Interviewer: The target is the regulatory protein RecX from a Planctomycetota bacterium.

Target sequence: MASEAEIRLGRLVVERGLCTQAQVVAALNERNEDPAGPELGERLVAKGYFSAYVLAELRRVLERGADGSPLRPRHEASTERNISLGSAREAIARECLNEAKARLEDDRAAALQEIRRLAEEFDDTDSGAEARALLDELGAP

Starting minibinder: SLLEEIKNKVSYNIAPFIAELFKELYRALRKGDIKLARRILRMIERNMILMVKVGFIAGDLSDEEFKDLIKRVKKELRQ

Predicted starting complex, target first:
Amino acid sequence: MASEAEIRLGRLVVERGLCTQAQVVAALNERNEDPAGPELGERLVAKGYFSAYVLAELRRVLERGADGSPLRPRHEASTERNISLGSAREAIARECLNEAKARLEDDRAAALQEIRRLAEEFDDTDSGAEARALLDELGAP
Amino acid sequence: SLLEEIKNKVSYNIAPFIAELFKELYRALRKGDIKLARRILRMIERNMILMVKVGFIAGDLSDEEFKDLIKRVKKELRQ
């Protein structure tokens, strides 16, 4: 589960315009499903939204007790709203692909059918492209 | 109708990520893809809780209409 410090970092990066809300939520979902893996900040750096140097500065801000995050949600910001338009489809496709991959050893035919659907219907997502590549690897296009 | 209410939530001025999930829910329901619709609905519920906790959505004011809509969609999907 993401910590209180990670939640505050998530608010700060959106406030500073470094990430959209959708990008932070996607990373938080990944973080919560992989509790032994990297924390939110490292995940956001790995995704390329900002550098490790910027992360260190953000953490310094949070340690000073600066409470720069807004307490209420912002209405849609025009620029950041546009940046996040593909994030929901990516989130949906990722969850579907993870479930289908988990089914490969229990029900290969059903898993492959779902992976094919993802490759076709979510081809505008990274997970859809991964589904296509997986079909090629398994010899099941 | 339920589809019209979902369509209205797509235009609701809330977090863009939640609005896009509602858009995808609408599309799944139009296609009759019940399995996908149920997954998207669970994602909407989970992500609303997270968005409230992070502070991207005001808690009490933004939840009431969505909670009612979610409850009605769940009832419809049980068929």

All structures here, and all verdicts on whether binding rises, falls or holds, are computed rather than measured.

The first mutant carries K31→F, L36→F, R39→E and I57→V. Binder K31 and R39 form salt bridges with target E121 and E99, L36 grazes the target, and I57 makes no steady contact. Does this tend to improve or spoil binding?

Designer: It is predicted to spoil it badly, leaving no reliable binding arrangement. Removing two positive charges and putting an acid opposite target E99 plausibly contributes.

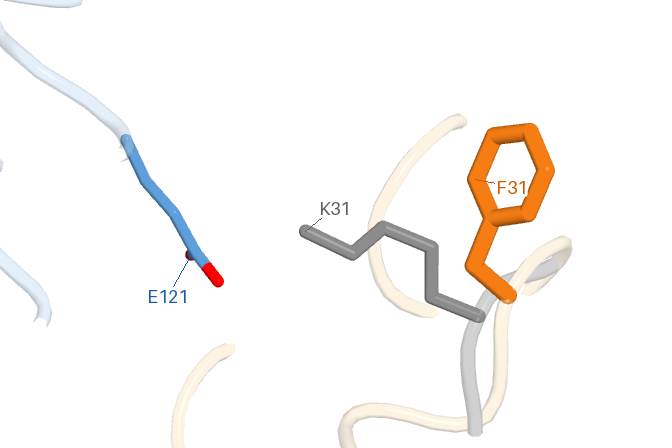
Binder K31→F near target E121, overlaid on the earlier pose, with the old side chain gray, the new orange and target residues blue. Here and below, any dashes link polar atoms that lie close in one sampled model; the discussion ignores those that don't recur across predictions.

Interviewer: Take A15→W, L21→R, L50→E and F56→L. Binder A15 has no partner, L21 rests on target A88 and I92, L50 on L28, and F56 on V14, Q21, V24 and V25. Does this sacrifice strength?

Designer: Yes, predicted strength drops sharply, and the placement becomes uncertain. Two charges enter greasy contacts, which is probably costly.

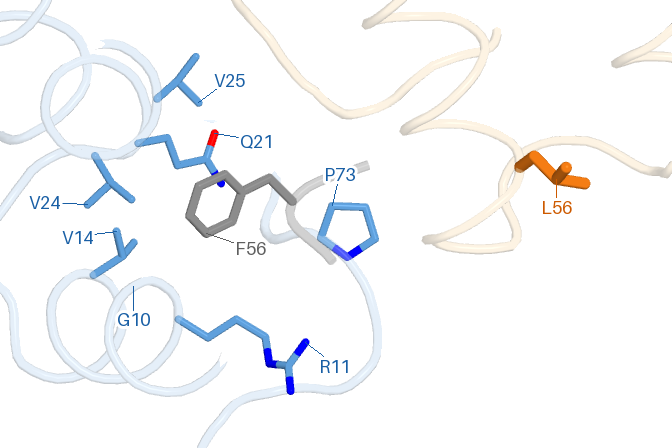
Binder F56→L near target V14, Q21, V24 and V25, overlaid on the earlier pose.

Interviewer: Binder R39 pairs with target E99, M43 lies against A91, I92 and E95, and R46 bonds to N29 and E95. Do R39→K, M43→I and R46→K do anything to binding?

Designer: Yes, they weaken it in the model. Binder K39 keeps its salt bridge, but I43 loses target A91 and K46 loses E95. Shorter reach may explain both losses.

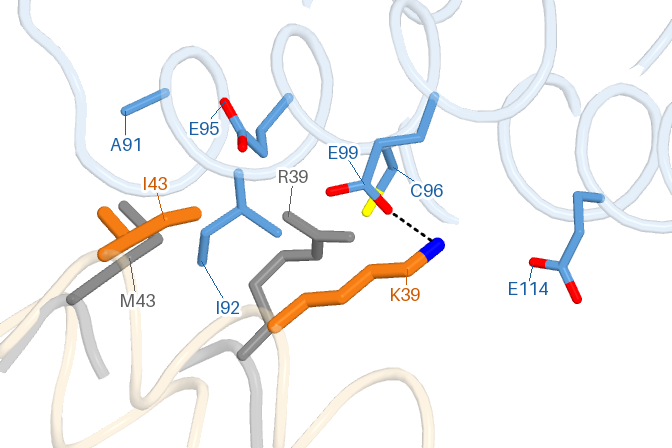
Binder R39→K and M43→I near target A91, I92, E95 and E99.

Interviewer: Binder N13 and I14 lack steady partners, F17 touches target V25, A88 and A91, and E24 pairs with R89. After N13→E, I14→Y, F17→M and E24→D, how well does it bind?

Designer: Probably far less well, as no dependable pose emerges. Losing the aromatic ring and shortening the acid are both suspects.

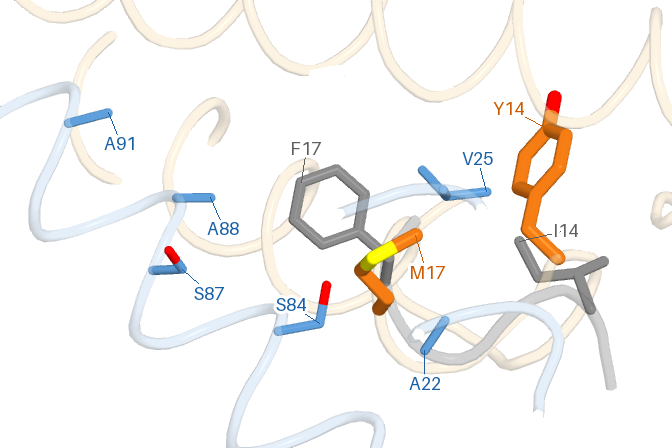
Binder F17→M and I14→Y near target V25, A88 and A91.

Interviewer: Do I14→L, F17→D, E24→A and L50→E help or hurt? Binder F17, E24 and L50 hold the contacts already described, and I14 is free.

Designer: They are expected to hurt greatly, with no convincing complex. Acids replace two hydrophobic contacts and the partner of target R89 disappears, so several causes are possible.

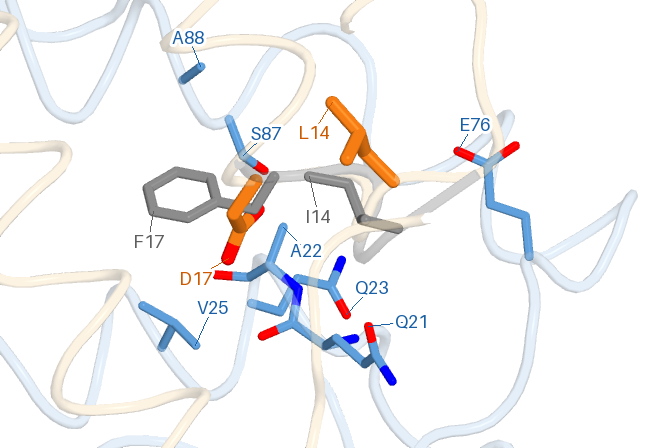
Binder F17→D and I14→L near target V25 and A88, overlaid on the earlier pose.

Interviewer: Do I34→E, R39→K and D60→E cost any strength? Of these binder residues, only R39 has steady contacts, with target C96 and E99.

Designer: No, predicted strength improves, and this mutant becomes the incumbent. K39 keeps both contacts, while E34 and E60 make none. The binder shifts, bringing its Y12 onto target I83 and its I14 onto I83 and L85, but giving up hydrogen bonds to N29 and a contact with V25. The new loop packing may explain the gain, though no single replacement can be credited.

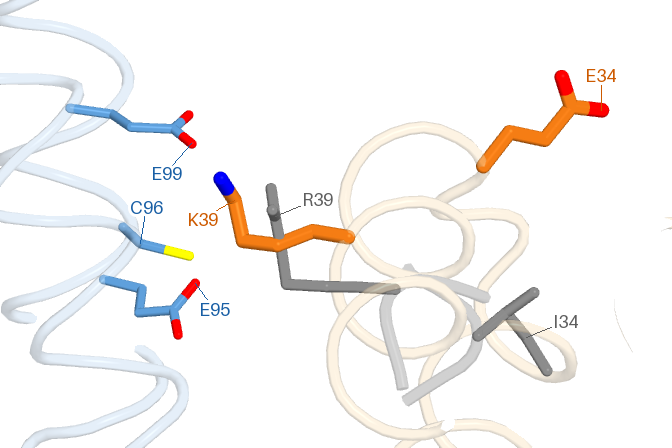
Binder R39→K and I34→E with target E95, C96 and E99.

Interviewer: Binder L50 now only brushes target L28 and N29, while A19 and L25 have no partners. Do A19→R, L25→Y and L50→F change binding at all?

Designer: Yes, the model says they strengthen it, so all three stay. R19 and Y25 remain unengaged, but F50 settles against target V25 and L28, perhaps filling space leucine leaves empty. Binder R46 also reaches target M1, and F56 and G59 gain backbone hydrogen bonds to R11 and H75.

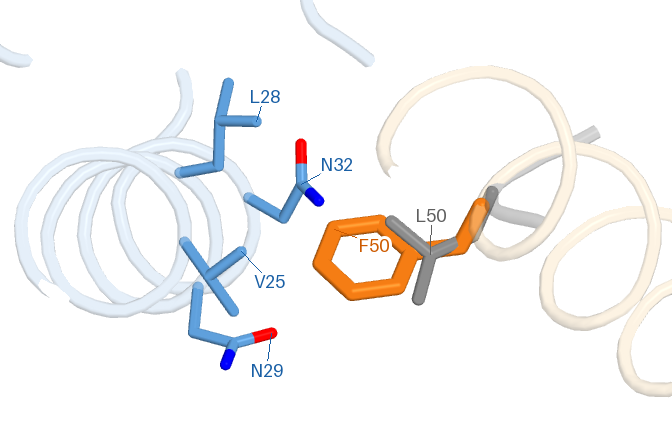
Binder L50→F beside target V25, L28 and N29.

Interviewer: How does it bind after P16→G, F22→Y, K53→D and K75→R? Only binder K53 engages the target, touching I7 and hydrogen bonding to the backbone of A2.

Designer: Probably better, making this the incumbent. Binder D53 keeps target I7 but loses the hydrogen bond, F50 adds N29, and the other replacements find no partners. These small differences don't really explain the gain.

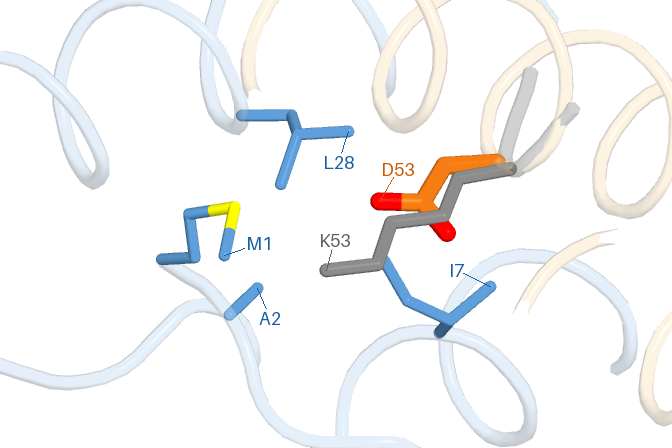
Binder K53→D near target A2 and I7.

Interviewer: Consider F17→W, L21→M, I49→V and F50→Y. Binder F17 sits on target L85, S87, A88 and A91, L21 on A88 and I92, I49 on M1, and F50 on V25, L28 and N29. Does binding improve or suffer?

Designer: It is predicted to suffer. Binder W17 and Y50 gain hydrogen bonds to target G86 and N29 but lose S87 and V25, and both M21 and E20 lose A88. The added bonds apparently don't repay the disturbed fit.

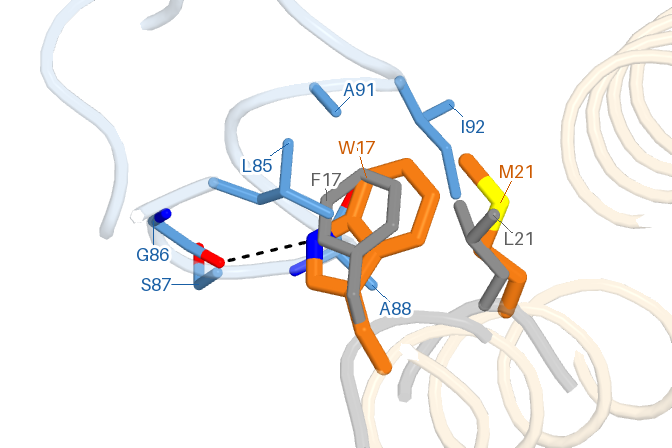
Binder F17→W and L21→M near target G86, A88 and I92.

Interviewer: Binder I14 touches target I83 and L85, V54 touches V25, and F56 now lies along I7, R8 and R11. Do I14→R, V54→I and F56→Y sacrifice strength?

Designer: Yes, computed strength falls. I54 and Y56 keep their contacts, but R14 trades target I83 for a hydrogen bond to N29. Binder Y12 also leaves I83 and F50 leaves V25, suggesting that lost hydrophobic packing matters.

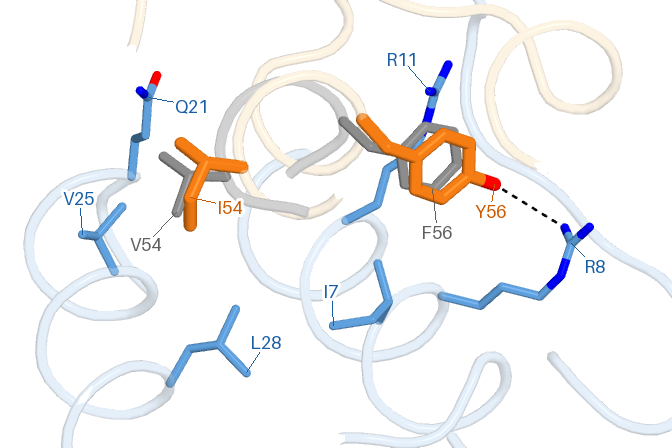
Binder F56→Y and V54→I near target I7, R11 and V25.

Interviewer: Do Y12→P, K35→R and K67→I have any effect? Binder Y12 rests on target I83, K35 pairs with E114 near R103, and K67 sits near the like-charged R8.

Designer: Yes, they weaken predicted binding. P12 and R35 keep the same partners and I67 removes a repulsion, so the local contacts explain little. Elsewhere, hydrogen bonds from binder E20 to target A88 and from F56 to R11 vanish.

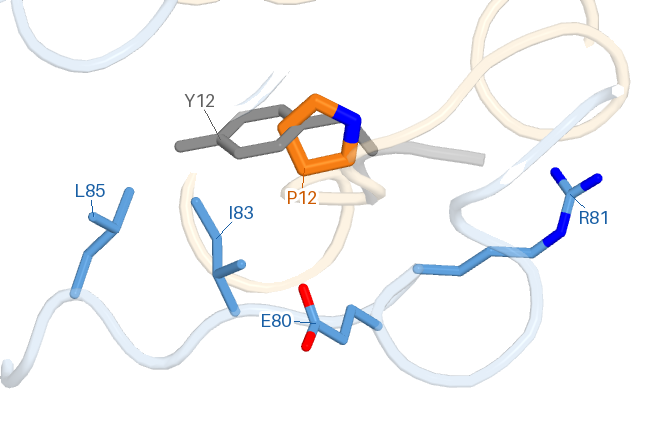
Binder Y12→P beside target I83.

Interviewer: Binder L21 covers target A88 and I92, L36 meets F122, and F56 grips the R11 region. Where do L21→I, L36→H and F56→R leave binding?

Designer: Probably much weaker. H36 gains a hydrogen bond to target R117, but I21 hardly reaches its partners, R56 abandons its site, and the binder slides off L85. Target R8 and R11 may repel another arginine.

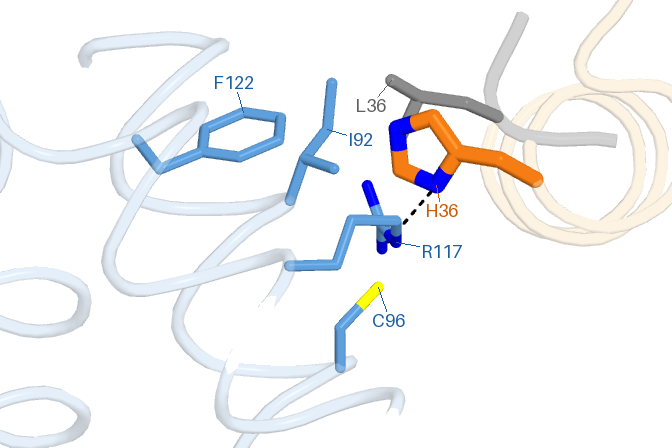
Binder L36→H near target R117 and F122.

Interviewer: Do F17→L, R46→K and S62→I improve or spoil things? Binder F17 sits by target A88, R46 touches M1 and pairs with E95, and S62 skims R74.

Designer: They spoil predicted binding severely, and no trustworthy pose remains. Leucine and lysine keep the general chemistry, so ring shape and arginine's reach may matter.

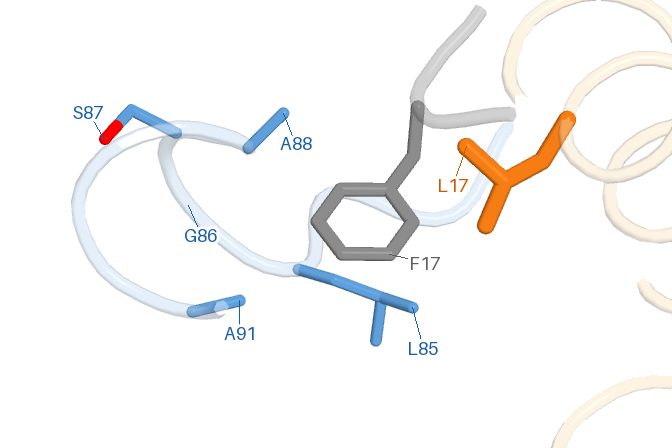
Binder F17→L near target L85, A88 and A91, overlaid on the earlier pose.

Interviewer: Binder K39 pairs with target E99, and both F56 and F66 touch I7. Is strength lost with K39→E, F56→L and F66→W?

Designer: Yes, a great deal in the prediction, which cannot place the binder with assurance. Glutamate at 39 and leucine at 56 each recur in a poor mutant, suggesting charge repulsion and lost packing without isolating either.

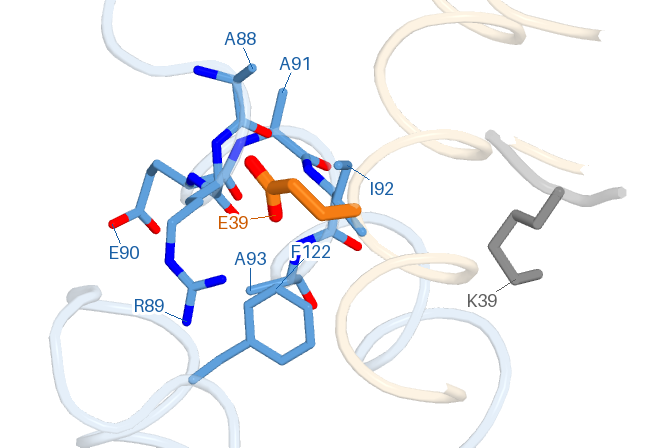
Binder K39→E with target A88, R89 and I92, overlaid on the earlier pose.

Interviewer: Do I14→N, E24→W and R46→N matter? Binder I14 lies on target I83 and L85, while E24 and R46 pair with R89 and E95.

Designer: Yes, modelled binding weakens greatly and the binder shifts. Both asparagines lose contact, and W24 touches target R89 and I92 without a salt bridge. Bulk seemingly cannot make up for the lost charge pairs and loop packing.

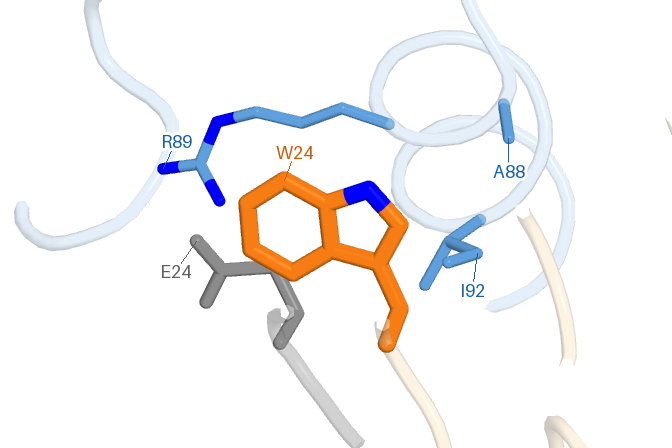
Binder E24→W beside target R89 and I92.

Interviewer: Binder I40 and M43 meet target I92, F50 meets V25 and L28, and F56 meets I7. How well does it bind with I40→S, M43→R, F50→S and F56→Q?

Designer: Probably far worse, with no credible docking. Four hydrophobic side chains turn polar, presumably removing much of the drive to associate.

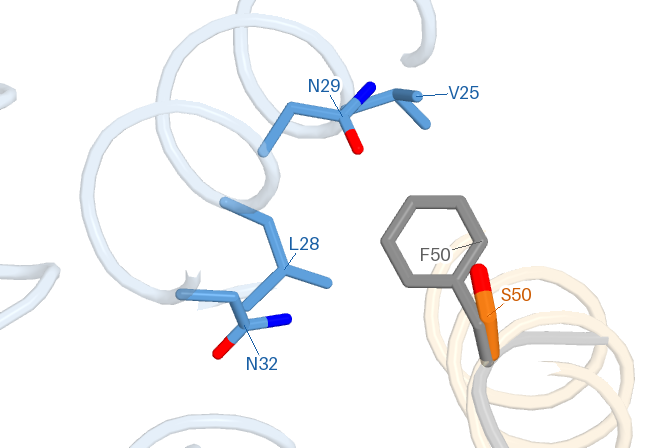
Binder F50→S near target V25 and L28, overlaid on the earlier pose.

Interviewer: Binder K9 grazes target A77, L36 touches F122, and A58 sits against Q21 with a backbone bond to H75. Are K9→R, L36→A and A58→H helpful or harmful?

Designer: Very harmful, by prediction, and the pose moves. Binder R9 approaches the like-charged target R74, A36 loses contact, and H58 bonds to Q21 and R72 instead of H75. Histidine may be too bulky there.

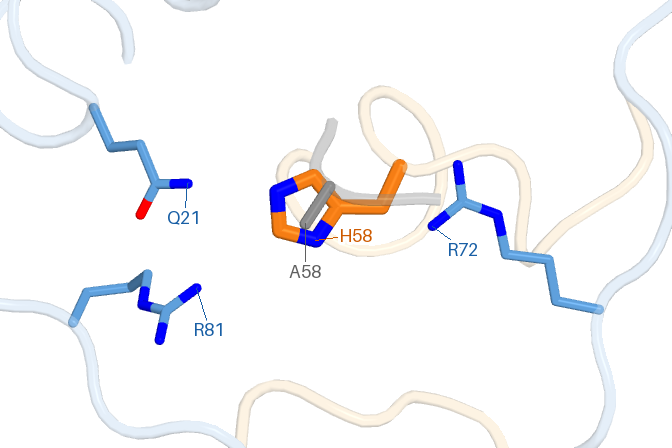
Binder A58→H near target Q21 and R72.

Interviewer: Do I57→L, L61→E and E65→K give up strength? Binder I57 now nestles among target I7, G10, R11 and V24, L61's backbone bonds to R11, and E65 pairs with R74.

Designer: Yes, the computed loss is large. The binder shifts and all three positions disengage. Reversing the charge opposite target R74 and reshaping a snug side chain could both contribute.

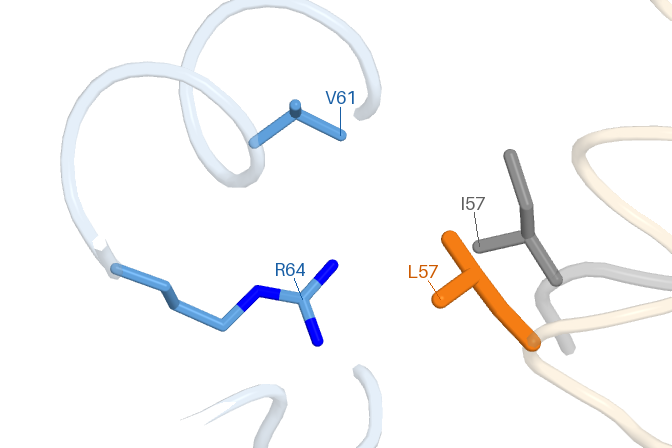
Binder I57→L with target V61 and R64, the old binder overlaid on the new pose.

Interviewer: Binder F17 sits by target A88, D53 touches I7, G59 bonds backbone to backbone with H75, and E60 touches A77. Do F17→L, D53→H, G59→D and E60→R affect binding?

Designer: Yes, expected binding falls steeply, in a different pose. Binder L17 keeps only target A88, and the others merely skim new residues. The loop may need glycine's flexibility, though the smaller residue at 17 is also suspect.

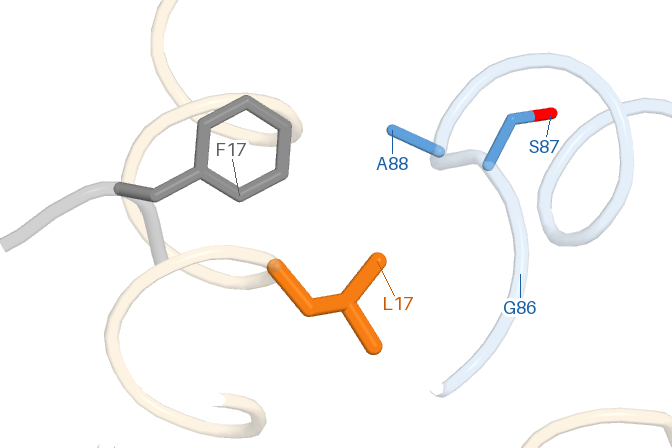
Binder F17→L near target A88, the old binder overlaid on the new pose.

Interviewer: Which design comes out best overall?

Designer: The incumbent carrying P16→G, A19→R, F22→Y, L25→Y, I34→E, R39→K, L50→F, K53→D, D60→E and K75→R. It is predicted to bind far better than the start, with a confidently modelled interface.

Its sequence is: SLLEEIKNKVSYNIAGFIRELYKEYYRALRKGDEKLARKILRMIERNMIFMVDVGFIAGELSDEEFKDLIKRVKRELRQ

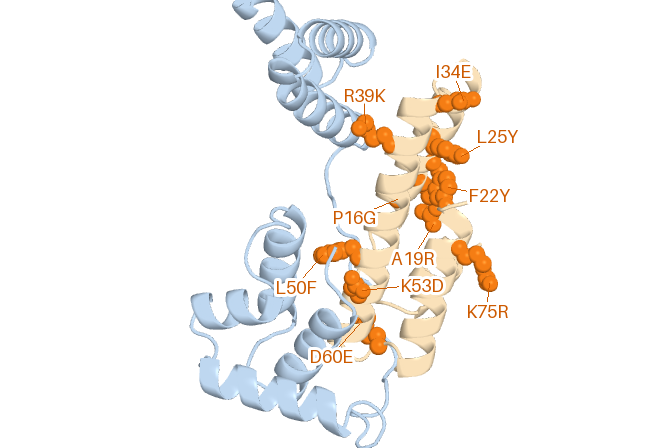
The final complex, with the target pale blue, the binder pale orange and side chains that differ from the start as orange spheres.

Interviewer: What does this target want from a binder?

Designer: The predictions favor broad hydrophobic packing. Binder F17, L21, I40 and M43 cover the target surface around A88, A91 and I92. F50 and V54 meet target V25, F56 and I57 lie against I7 and R11, and Y12 and I14 hold the I83 loop. Phenylalanine looks best suited to binder positions 17, 50 and 56, with small residues at 58 and 59 to bond with target H75.

Around that, they favor matched charges: binder acids at 24 and 65 facing target R89 and R74, a positive residue at 39 facing E99, and arginine at 46 facing E95. They disfavor reversing those charges, making the hydrophobic contacts polar, and trading close packing for an extra hydrogen bond. Because replacements always come in groups, each single-position preference remains an inference.